Nanobody edits against an LTXXQ motif family protein from Dyadobacter

Target sequence: MRFFAIAIFAFFVGMHQAQAQNFKAELKKLDSEIKAAYKNKKLTELEYSKLQREQDVILAAIEKAQADDIVTPDEKNKIHSKIVRSKKRLAKYKTNREVY

Starting nanobody, numbered sequentially along its chain: EVQLVESGGGLVEAGGSLRLSCVASGLTFSIYYMAWFRQVPGQEREFVSHISGGSGSTYYADSVKGRFTISRDNAKNAMYLQMNELKPDDTAVYYCAATEGLPIRSRLPESYDFWGQGTQVTVSS

Co-folded model of the target and the binder:
């Protein structure tokens, strides 16, 4: 039991650290998806502008956290929540296609 | 082929103003992050300002904040840098830079894929 608990704890710590390092990768992937949707005319100009503003806010939050060298669990959770919300908005806008 | 062409550099007295332009071709301009960098001979390129494509969100180096204003006109495929209250320390070659991807380290030159030829700004005391 204790050996399994230690291994599980070390695995969860490693997963949390890897997930924290992946916020930048997650944001870059989301940004690429937004731009692809825009180029394929699945987003209006207003929808693209709103999504891009969200990406800019998230990027600024990541850069501020890096500059302080102190990234708290609350800061990580807030960044993740913003990414999740932006992904949901992209999905909604893509299914709400309008003829321009 | 993406091309960036700067213009608007020149000689100006301290306290004066200049407006730089960067005209882009060969790209969907509104998806590109655009930036201004500057370089004094013998030094590394220094970040000045950047502006996002879709939202137009801006960011400035502390040394130019309040004096310089970056803007873009996506209809004209152009980015601008209005430089006011110029100081001799602003003397440099100014470069326009662009990247399609989100520049996680947006203040570093390696985050940008395309560069213009540069335009000289000289501020006399």
């Amino acid at each position: 039991m204790r050996f399994f608990a230690i291994a599980i704890f070390a695995f969860f710590v490693g997963m949390h650290q890897a997930q924290a390092q992946n916020f930048k990768a997650e944001l870059k992937k989301l940004d690429s998806e937004i731009k692809a949707a825009y180029k394929n005319k699945k987003l209006t100009e207003l929808e693209y502008s709103k999504l891009q503003r969200e990406q800019d806010v998230i990027l600024a939050a990541i850069e501020k956290a890096q500059a302080d060298d102190i990234v708290t669990p609350d800061e990580k959770n807030k960044i993740h929540s913003k990414i999740v919300r932006s992904k949901k908005r992209l999905a909604k806008y893509k299914t709400n296609r309008e003829v321009y | 082929e993406v091309q960036l062409v700067e213009s608007g550099g020149g000689l100006v007295e301290a306290g004066g103003s200049l407006r730089l332009s960067c005209v882009a071709s060969g790209l969907t301009f509104s998806i590109y992050y655009m930036a201004w960098f500057r370089q004094v001979p013998g030094q590394e390129r220094e970040f000045v300002s950047h502006i996002s494509g879709g939202s137009g969100s801006t960011y400035y180096a502390d040394s130019v904040k309040g004096r310089f204003t970056i803007s873009r006109d996506n209809a004209k495929n152009a980015m601008y840098l209005q430089m006011n209250e110029l100081k001799p320390d602003d003397t440099a070659v100014y470069y326009c830079a662009a990247t399609e991807g989100l520049p996680i380290r947006s203040r570093l030159p390696e985050s940008y894929d395309f560069w213009g030829q540069g335009t000289q700004v000289t501020v006399s005391s």

All structures and binding outcomes here were predicted by computation, with no laboratory measurement behind them.

1. The first mutant was I31L, in CDR1 of the starting nanobody, which served as the baseline. The isoleucine lay against target K35, Y38 and K39 and formed a backbone hydrogen bond with K35. Predicted binding was essentially unchanged, and the edit was not kept. Leucine covered the same residues, but the backbone bonds to K35 from nanobody position 31 and E100 disappeared, while nanobody S55 gained one to target R53. Either isomer apparently suited this patch, formed by an aromatic ring and the hydrocarbon stems of lysines.

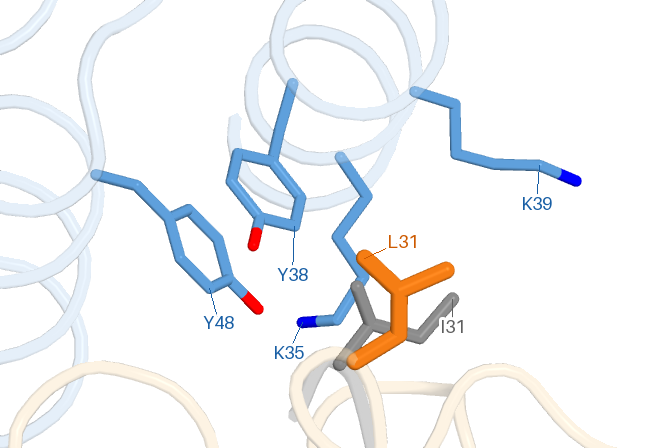
I31L beside target K35, Y38, K39 and Y48, with the old side chain gray, the new one orange and target residues blue. These views use one predicted model apiece and draw its polar contacts as dashes; a bond that most other predictions lack is treated as absent in the text.

2. I31F+Y33V+L102K altered CDR1 and CDR3. Besides the contacts of I31, the baseline had Y33 hydrogen-bonded to target Q52 and D56, and L102 resting against target L27, D31 and L59, with a backbone bond to D31. The mutant was predicted to weaken binding greatly and had no reliable pose. Added bulk at 31, the lost hydroxyl at 33 or a charge beside the target's leucines could each have contributed.

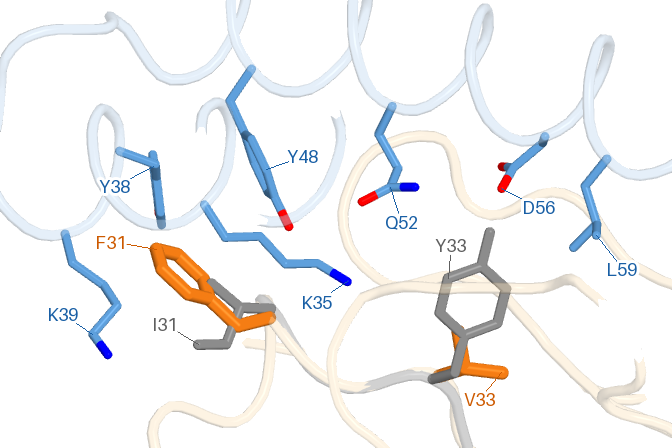
I31F and Y33V laid onto the baseline pose, near target K35, Y38, Q52 and D56.

3. T28I replaced a CDR1 threonine that had no consistent contact with the target. It left predicted binding about where it was, so the baseline stood. The isoleucine reached target K39, but a nonpolar contact with a flexible lysine at the rim was probably worth little.

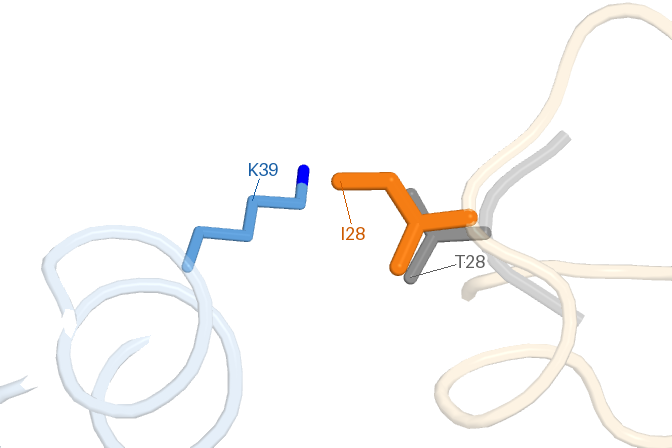
T28I with target K39.

4. S106T added a methyl group to a CDR3 serine that made no lasting target contact. The edit was predicted to weaken binding, and the complex could not be modelled with confidence. The contacts did not explain this, although branching next to the backbone may have altered the loop's preferred shape.

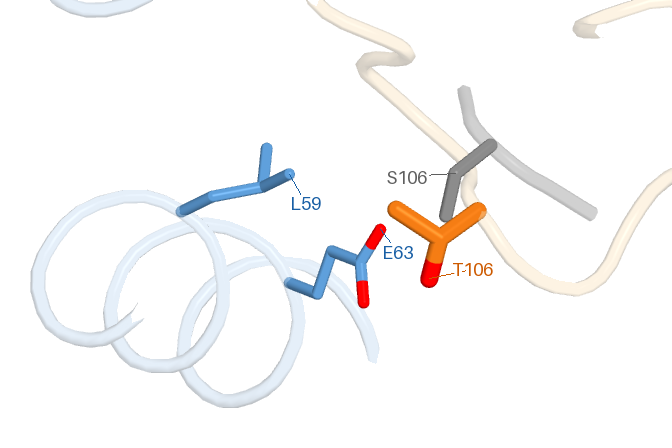
S106T with target L59 and E63.

5. In CDR2, S57R replaced a serine that sat against target D56 and hydrogen-bonded to it. Weaker binding was predicted, with no dependable placement of the nanobody. Arginine can pair with aspartate, but here it was probably too long to reproduce the serine's close bond, and it brought positive charge near target R53.

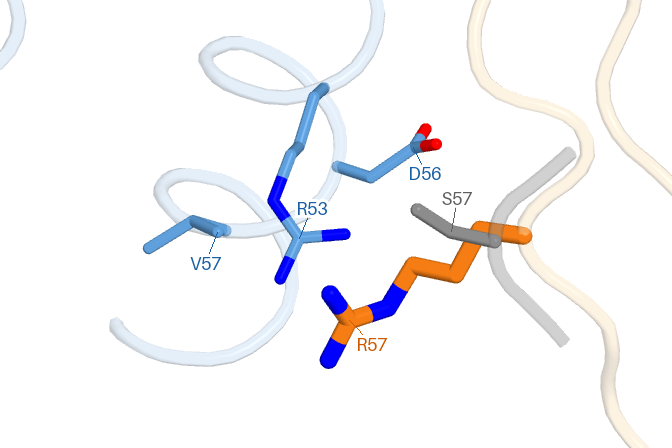
S57R with target R53, D56 and V57.

6. S55K+R105Y changed CDR2 and CDR3. S55 nestled against target Q52 and R53 and hydrogen-bonded to D56, while R105 lay near the like charge of target K24. The pair was predicted to weaken binding, and its pose was uncertain. Any relief of repulsion at 105 may have been outweighed by the loss of the short hydroxyl at 55, though the edits were not separated.

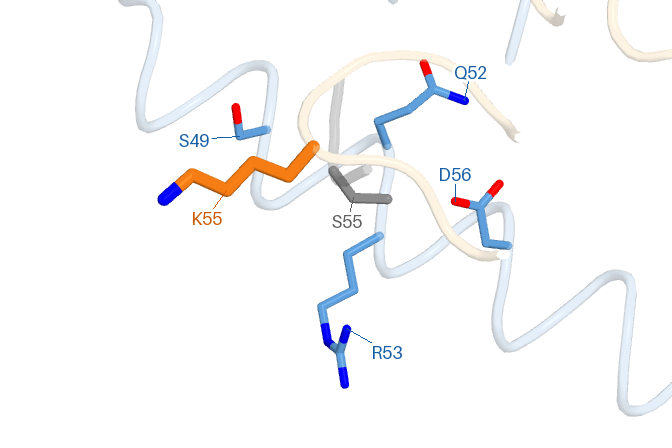
S55K with target S49, Q52, R53 and D56.

7. S52N+R107G replaced a CDR2 serine hydrogen-bonded to target D56 and a CDR3 arginine with no regular target contact. This mutant was predicted to strengthen binding greatly and became the baseline. N52 bonded to both Q52 and D56 of the target and fitted against D56, while G107 stayed out of contact. Nanobody L102 gained contact with target K28 but lost its backbone bond to D31, and nanobody S30 lost its bond to target Y38. An amide able to bridge neighboring polar groups offered a plausible explanation, but glycine may also have helped by removing a charge or freeing the loop.

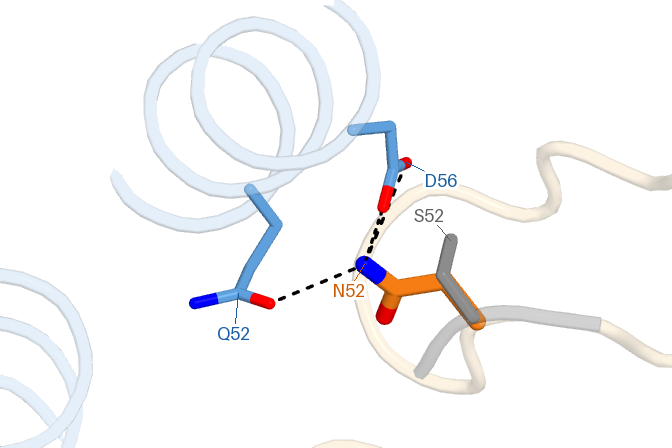
S52N with target Q52 and D56.

8. N52A removed the amide that linked CDR2 to target Q52 and D56. Predicted binding fell sharply, and no trustworthy pose emerged. As a lone edit, it showed that the baseline depended on this side chain, most likely for hydrogen bonds that a methyl group cannot make.

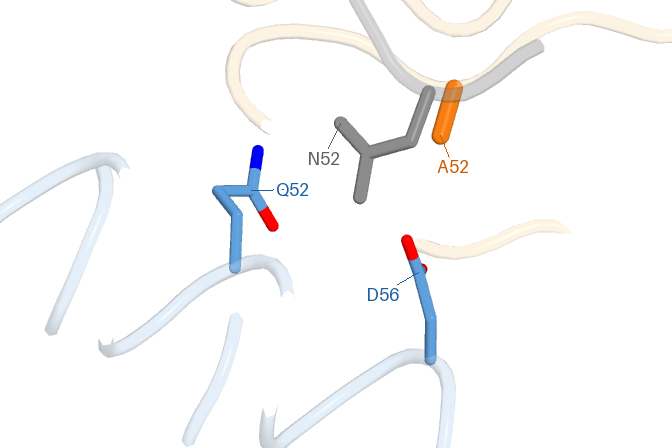
N52A with target Q52 and D56.

9. S55K+I104S again involved the CDR2 serine, which lay against target Q52 and R53, with a hydrogen bond to D56 and a backbone bond to R53. In CDR3, I104 leaned on target K24 and K28. The combination was predicted to weaken binding severely and left the pose unresolved. Lysine at 55 had now appeared in two weaker mutants, consistent with a poor fit beside R53, but lost nonpolar contact at 104 could also have mattered.

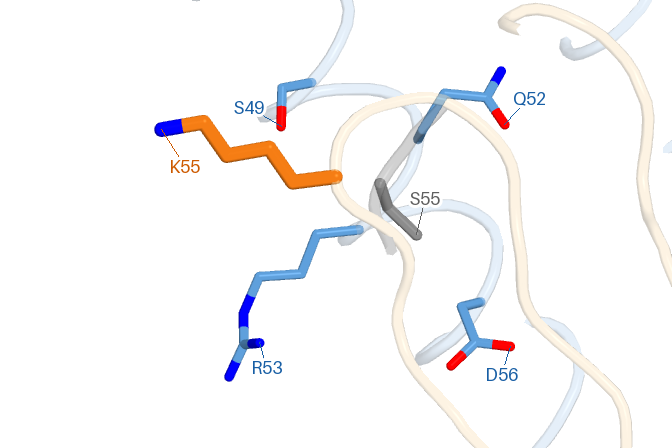
S55K with target S49, Q52, R53 and D56.

10. N52T+S55N+S106Q exchanged two CDR2 residues that hydrogen-bonded to target D56, along with a CDR3 serine that only grazed target E63. A large loss of binding was predicted, without a credible pose. All three replacements were polar, which suggested that polarity alone was insufficient and that the length and shape of the donors around D56 mattered. The share owed to Q106 was unknown.

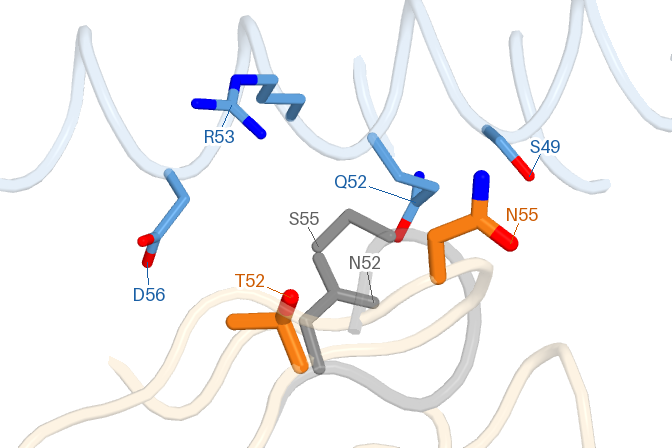
N52T and S55N with target S49, Q52, R53 and D56.

11. I31V+G54A+G101A made a small change in each CDR. I31 contacted target K35 and Y38, G54 brushed target Y48, S49 and Q52, and G101 lightly touched target D31. Together the edits were predicted to weaken binding. V31 kept Y38 and made a backbone bond to K35 but no longer packed against that lysine. A54 settled against Y48 and Q52, A101 still only skimmed D31, and nanobody Y33 gained a hydrogen bond to D31. The shorter reach of valine or the lost freedom of the glycines may have outweighed these additions.

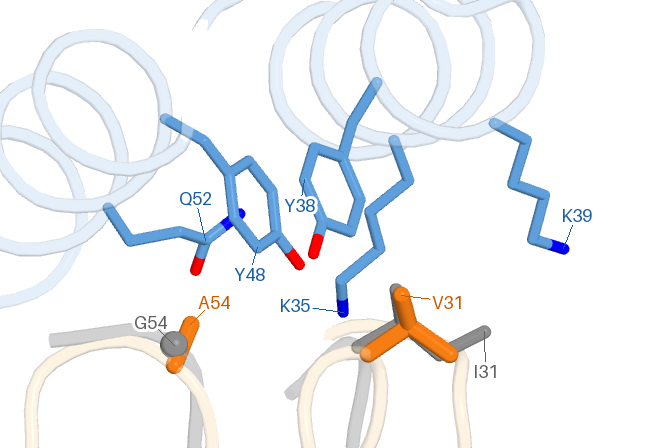
I31V and G54A with target K35, Y38, K39, Y48 and Q52.

12. N52S+R105G restored the original serine in place of the asparagine bridging target Q52 and D56, and removed the arginine near target K24. The prediction was for weaker binding. S52 bonded to D56 and touched Q52 without bonding to it. Nanobody G105 and S106 formed backbone bonds to target E63, Y33 met Q52, and L102 traded its K28 contact for a backbone bond to D31. The decline despite these gains, with G107 still present, supported a role for the amide, although R105G could have carried its own cost.

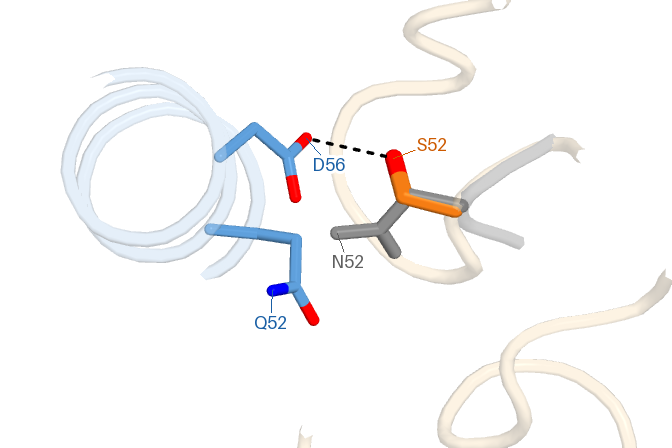
N52S with target Q52 and D56.

13. I31K+S106D put charges in place of the isoleucine lying against target K35 and Y38 and the serine at the fringe of target E63. The mutant was predicted to bind far more weakly and could not be positioned reliably. Repulsion may have acted at either site, since the new lysine would face target K35 and K39 and the new aspartate would approach E63.

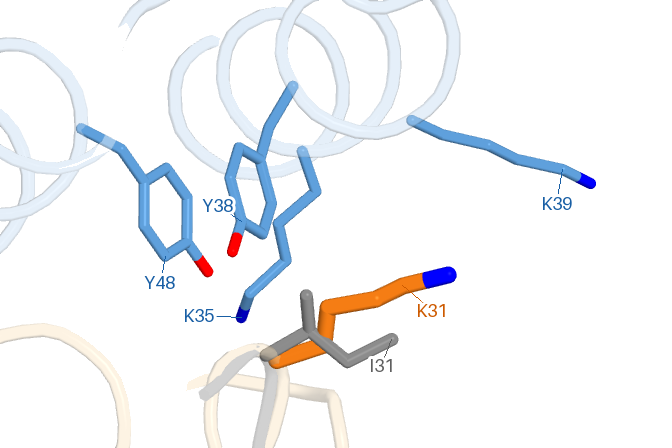
I31K with target K35, Y38, K39 and Y48.

14. I31L was tried again, now in the baseline carrying N52 and G107, where isoleucine contacted target K35 and Y38. The edit was predicted to strengthen binding and was carried forward. Leucine covered K39 as well and made a backbone bond to K35. In CDR3, P103 met target L59 and S106 bonded to target E63 through side chain and backbone, while L102 lost K28. Leucine apparently recovered coverage that isoleucine had provided in the starting design but lacked here, which could explain why the same edit had earlier been neutral.

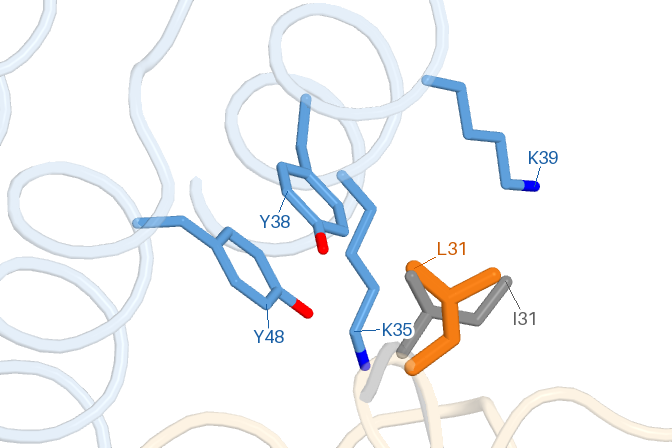
I31L with target K35, Y38, K39 and Y48.

15. G101P placed a rigid ring at a CDR3 glycine that had no persistent target contact. Predicted binding hardly moved, and the baseline was retained. Proline made only glancing contact with target K28, D31 and K35. Nanobody S30 regained its bond to Y38 and L102 its backbone bond to D31, whereas P103 left L59 and S106 lost its bonds to E63. The loop seemed to have exchanged one set of contacts for another of similar value.

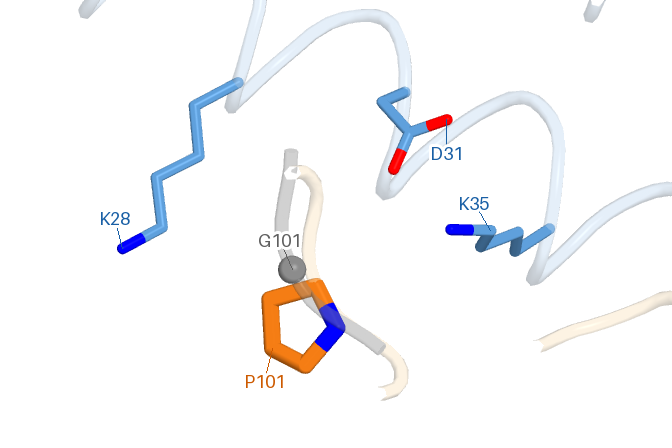
G101P with target K28, D31 and K35.

16. L31A+N52Y shrank the leucine covering target K35, Y38 and K39 and enlarged the asparagine bonded to target Q52 and D56. It was predicted to weaken binding markedly, and no convincing complex was obtained. Alanine was probably too short to cover its patch, and tyrosine may have been too large for the amide's site; either could have sufficed.

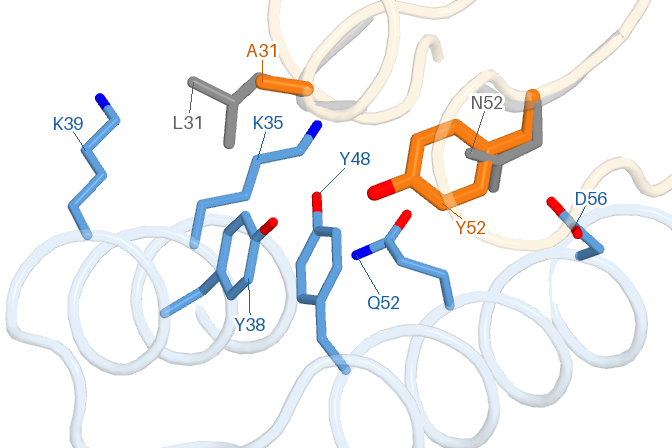
L31A and N52Y laid onto the baseline pose, near target K35, Y38, K39, Q52 and D56.

17. G101P+L102N+S106P changed three CDR3 residues. G101 had no stable contact, L102 lay against target L27, D31 and L59, and S106 hydrogen-bonded to target E63. Stronger binding was predicted, and this mutant became the baseline. N102 sat against target D31 and hydrogen-bonded to D31, K35 and Q52, with a backbone bond to D31 as well. P101 skimmed D31 and K35, and P106 just reached L59. Nanobody S30 regained its bond to Y38, while Y33 lost its bond to D56 and P103 its contact with L59. Since G101P alone had been neutral, the gain probably required one or both of the other edits. The amide may have satisfied polar groups that leucine could not, with the prolines perhaps steadying the loop.

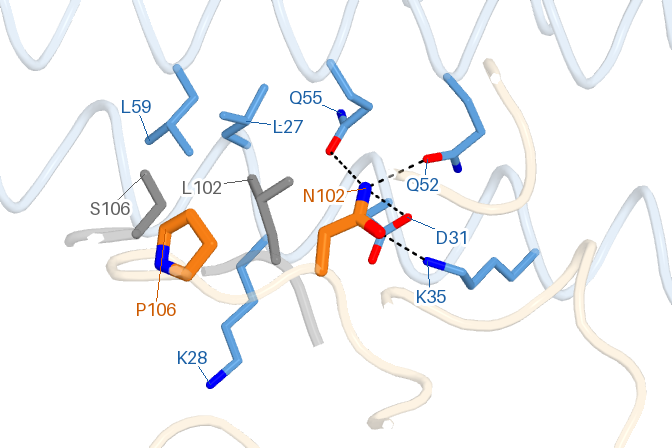
L102N and S106P among target L27, K28, D31, K35, Q52, Q55 and L59.

18. Y33H+S55N+Y59K spanned CDR1 and CDR2. Y33 now only brushed target D56, S55 bonded to D56 while lying against target Q52 and R53, and nanobody Y59 had no sustained target contact. Predicted binding dropped steeply, and the pose was indeterminate. S55 held the most substantial contacts, making its replacement a likely cause, but either tyrosine might have supported the nanobody's own loops.

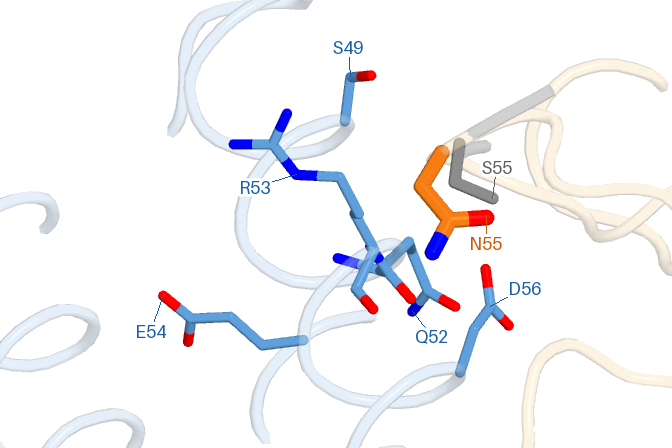
S55N laid onto the baseline pose, near target S49, Q52, R53, E54 and D56.

19. L31K+N52R+P101A replaced the leucine against target K35, Y38 and K39, the asparagine bonded to target Q52 and D56, and the proline grazing target D31 and K35. The mutant was predicted to weaken binding greatly and yielded no secure pose. Lysine would again have faced like charges, and arginine probably overshot the position that suited the short amide. The effect of P101A could not be distinguished.

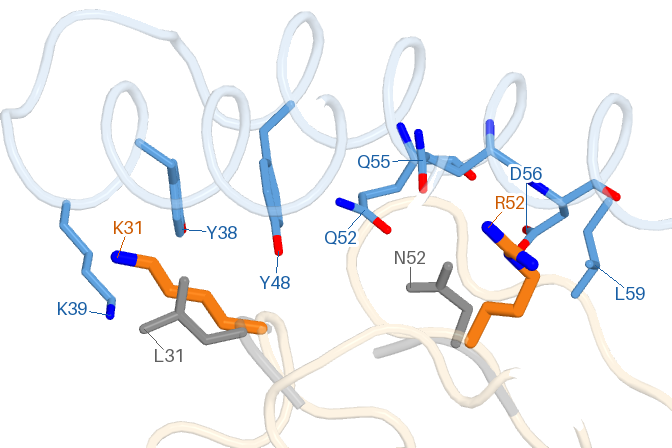
L31K and N52R laid onto the baseline pose, near target Y38, K39, Q52 and D56.

The best design overall was mutant 17, carrying I31L+S52N+G101P+L102N+S106P+R107G. It had a confidently modelled interface and was predicted to bind far more strongly than the starting nanobody.

Final sequence: EVQLVESGGGLVEAGGSLRLSCVASGLTFSLYYMAWFRQVPGQEREFVSHINGGSGSTYYADSVKGRFTISRDNAKNAMYLQMNELKPDDTAVYYCAATEPNPIRPGLPESYDFWGQGTQVTVSS

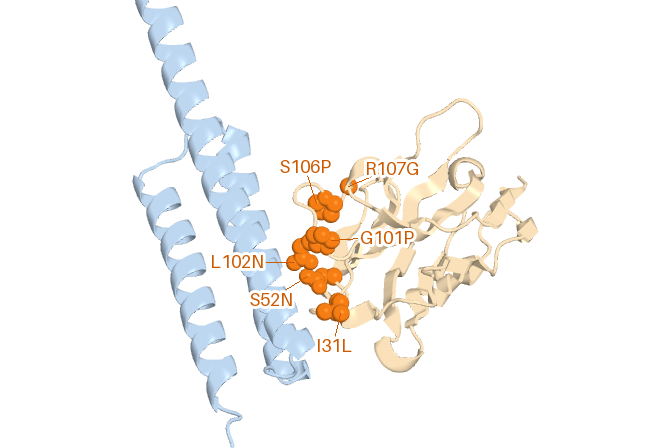
The final complex, with the target pale blue, the nanobody pale orange and side chains that differ from the start as orange spheres.

On this helical surface, the predictions favored short polar side chains around the target's aspartates. Nanobody N52, S55 and S57 converged on target D56, with N52 also bonding to Q52, while nanobody N102 linked target D31, K35 and Q52. The evidence was most direct at 52 and 57, where single replacements weakened predicted binding; N102 was seen only alongside the two prolines.

At nanobody position 31, the predictions favored a medium aliphatic side chain, preferably leucine, across target K35, Y38 and K39. Nanobody S30 bonded to Y38 and Y48, E100 formed a salt bridge with K39, and G54 made a backbone bond to S49. I104 added nonpolar contact with target K24 and L59, and CDR3 accommodated proline at 101 and 106.

The predictions disfavored alanine at 52, arginine at 57 and threonine at 106. With less certainty, because the edits came in combinations, they also argued against long or bulky residues at 52, replacement of S55, and charged, aromatic or undersized residues at 31. Near D56, they favored a compact, well-placed hydrogen-bond donor over an opposite charge on a long side chain.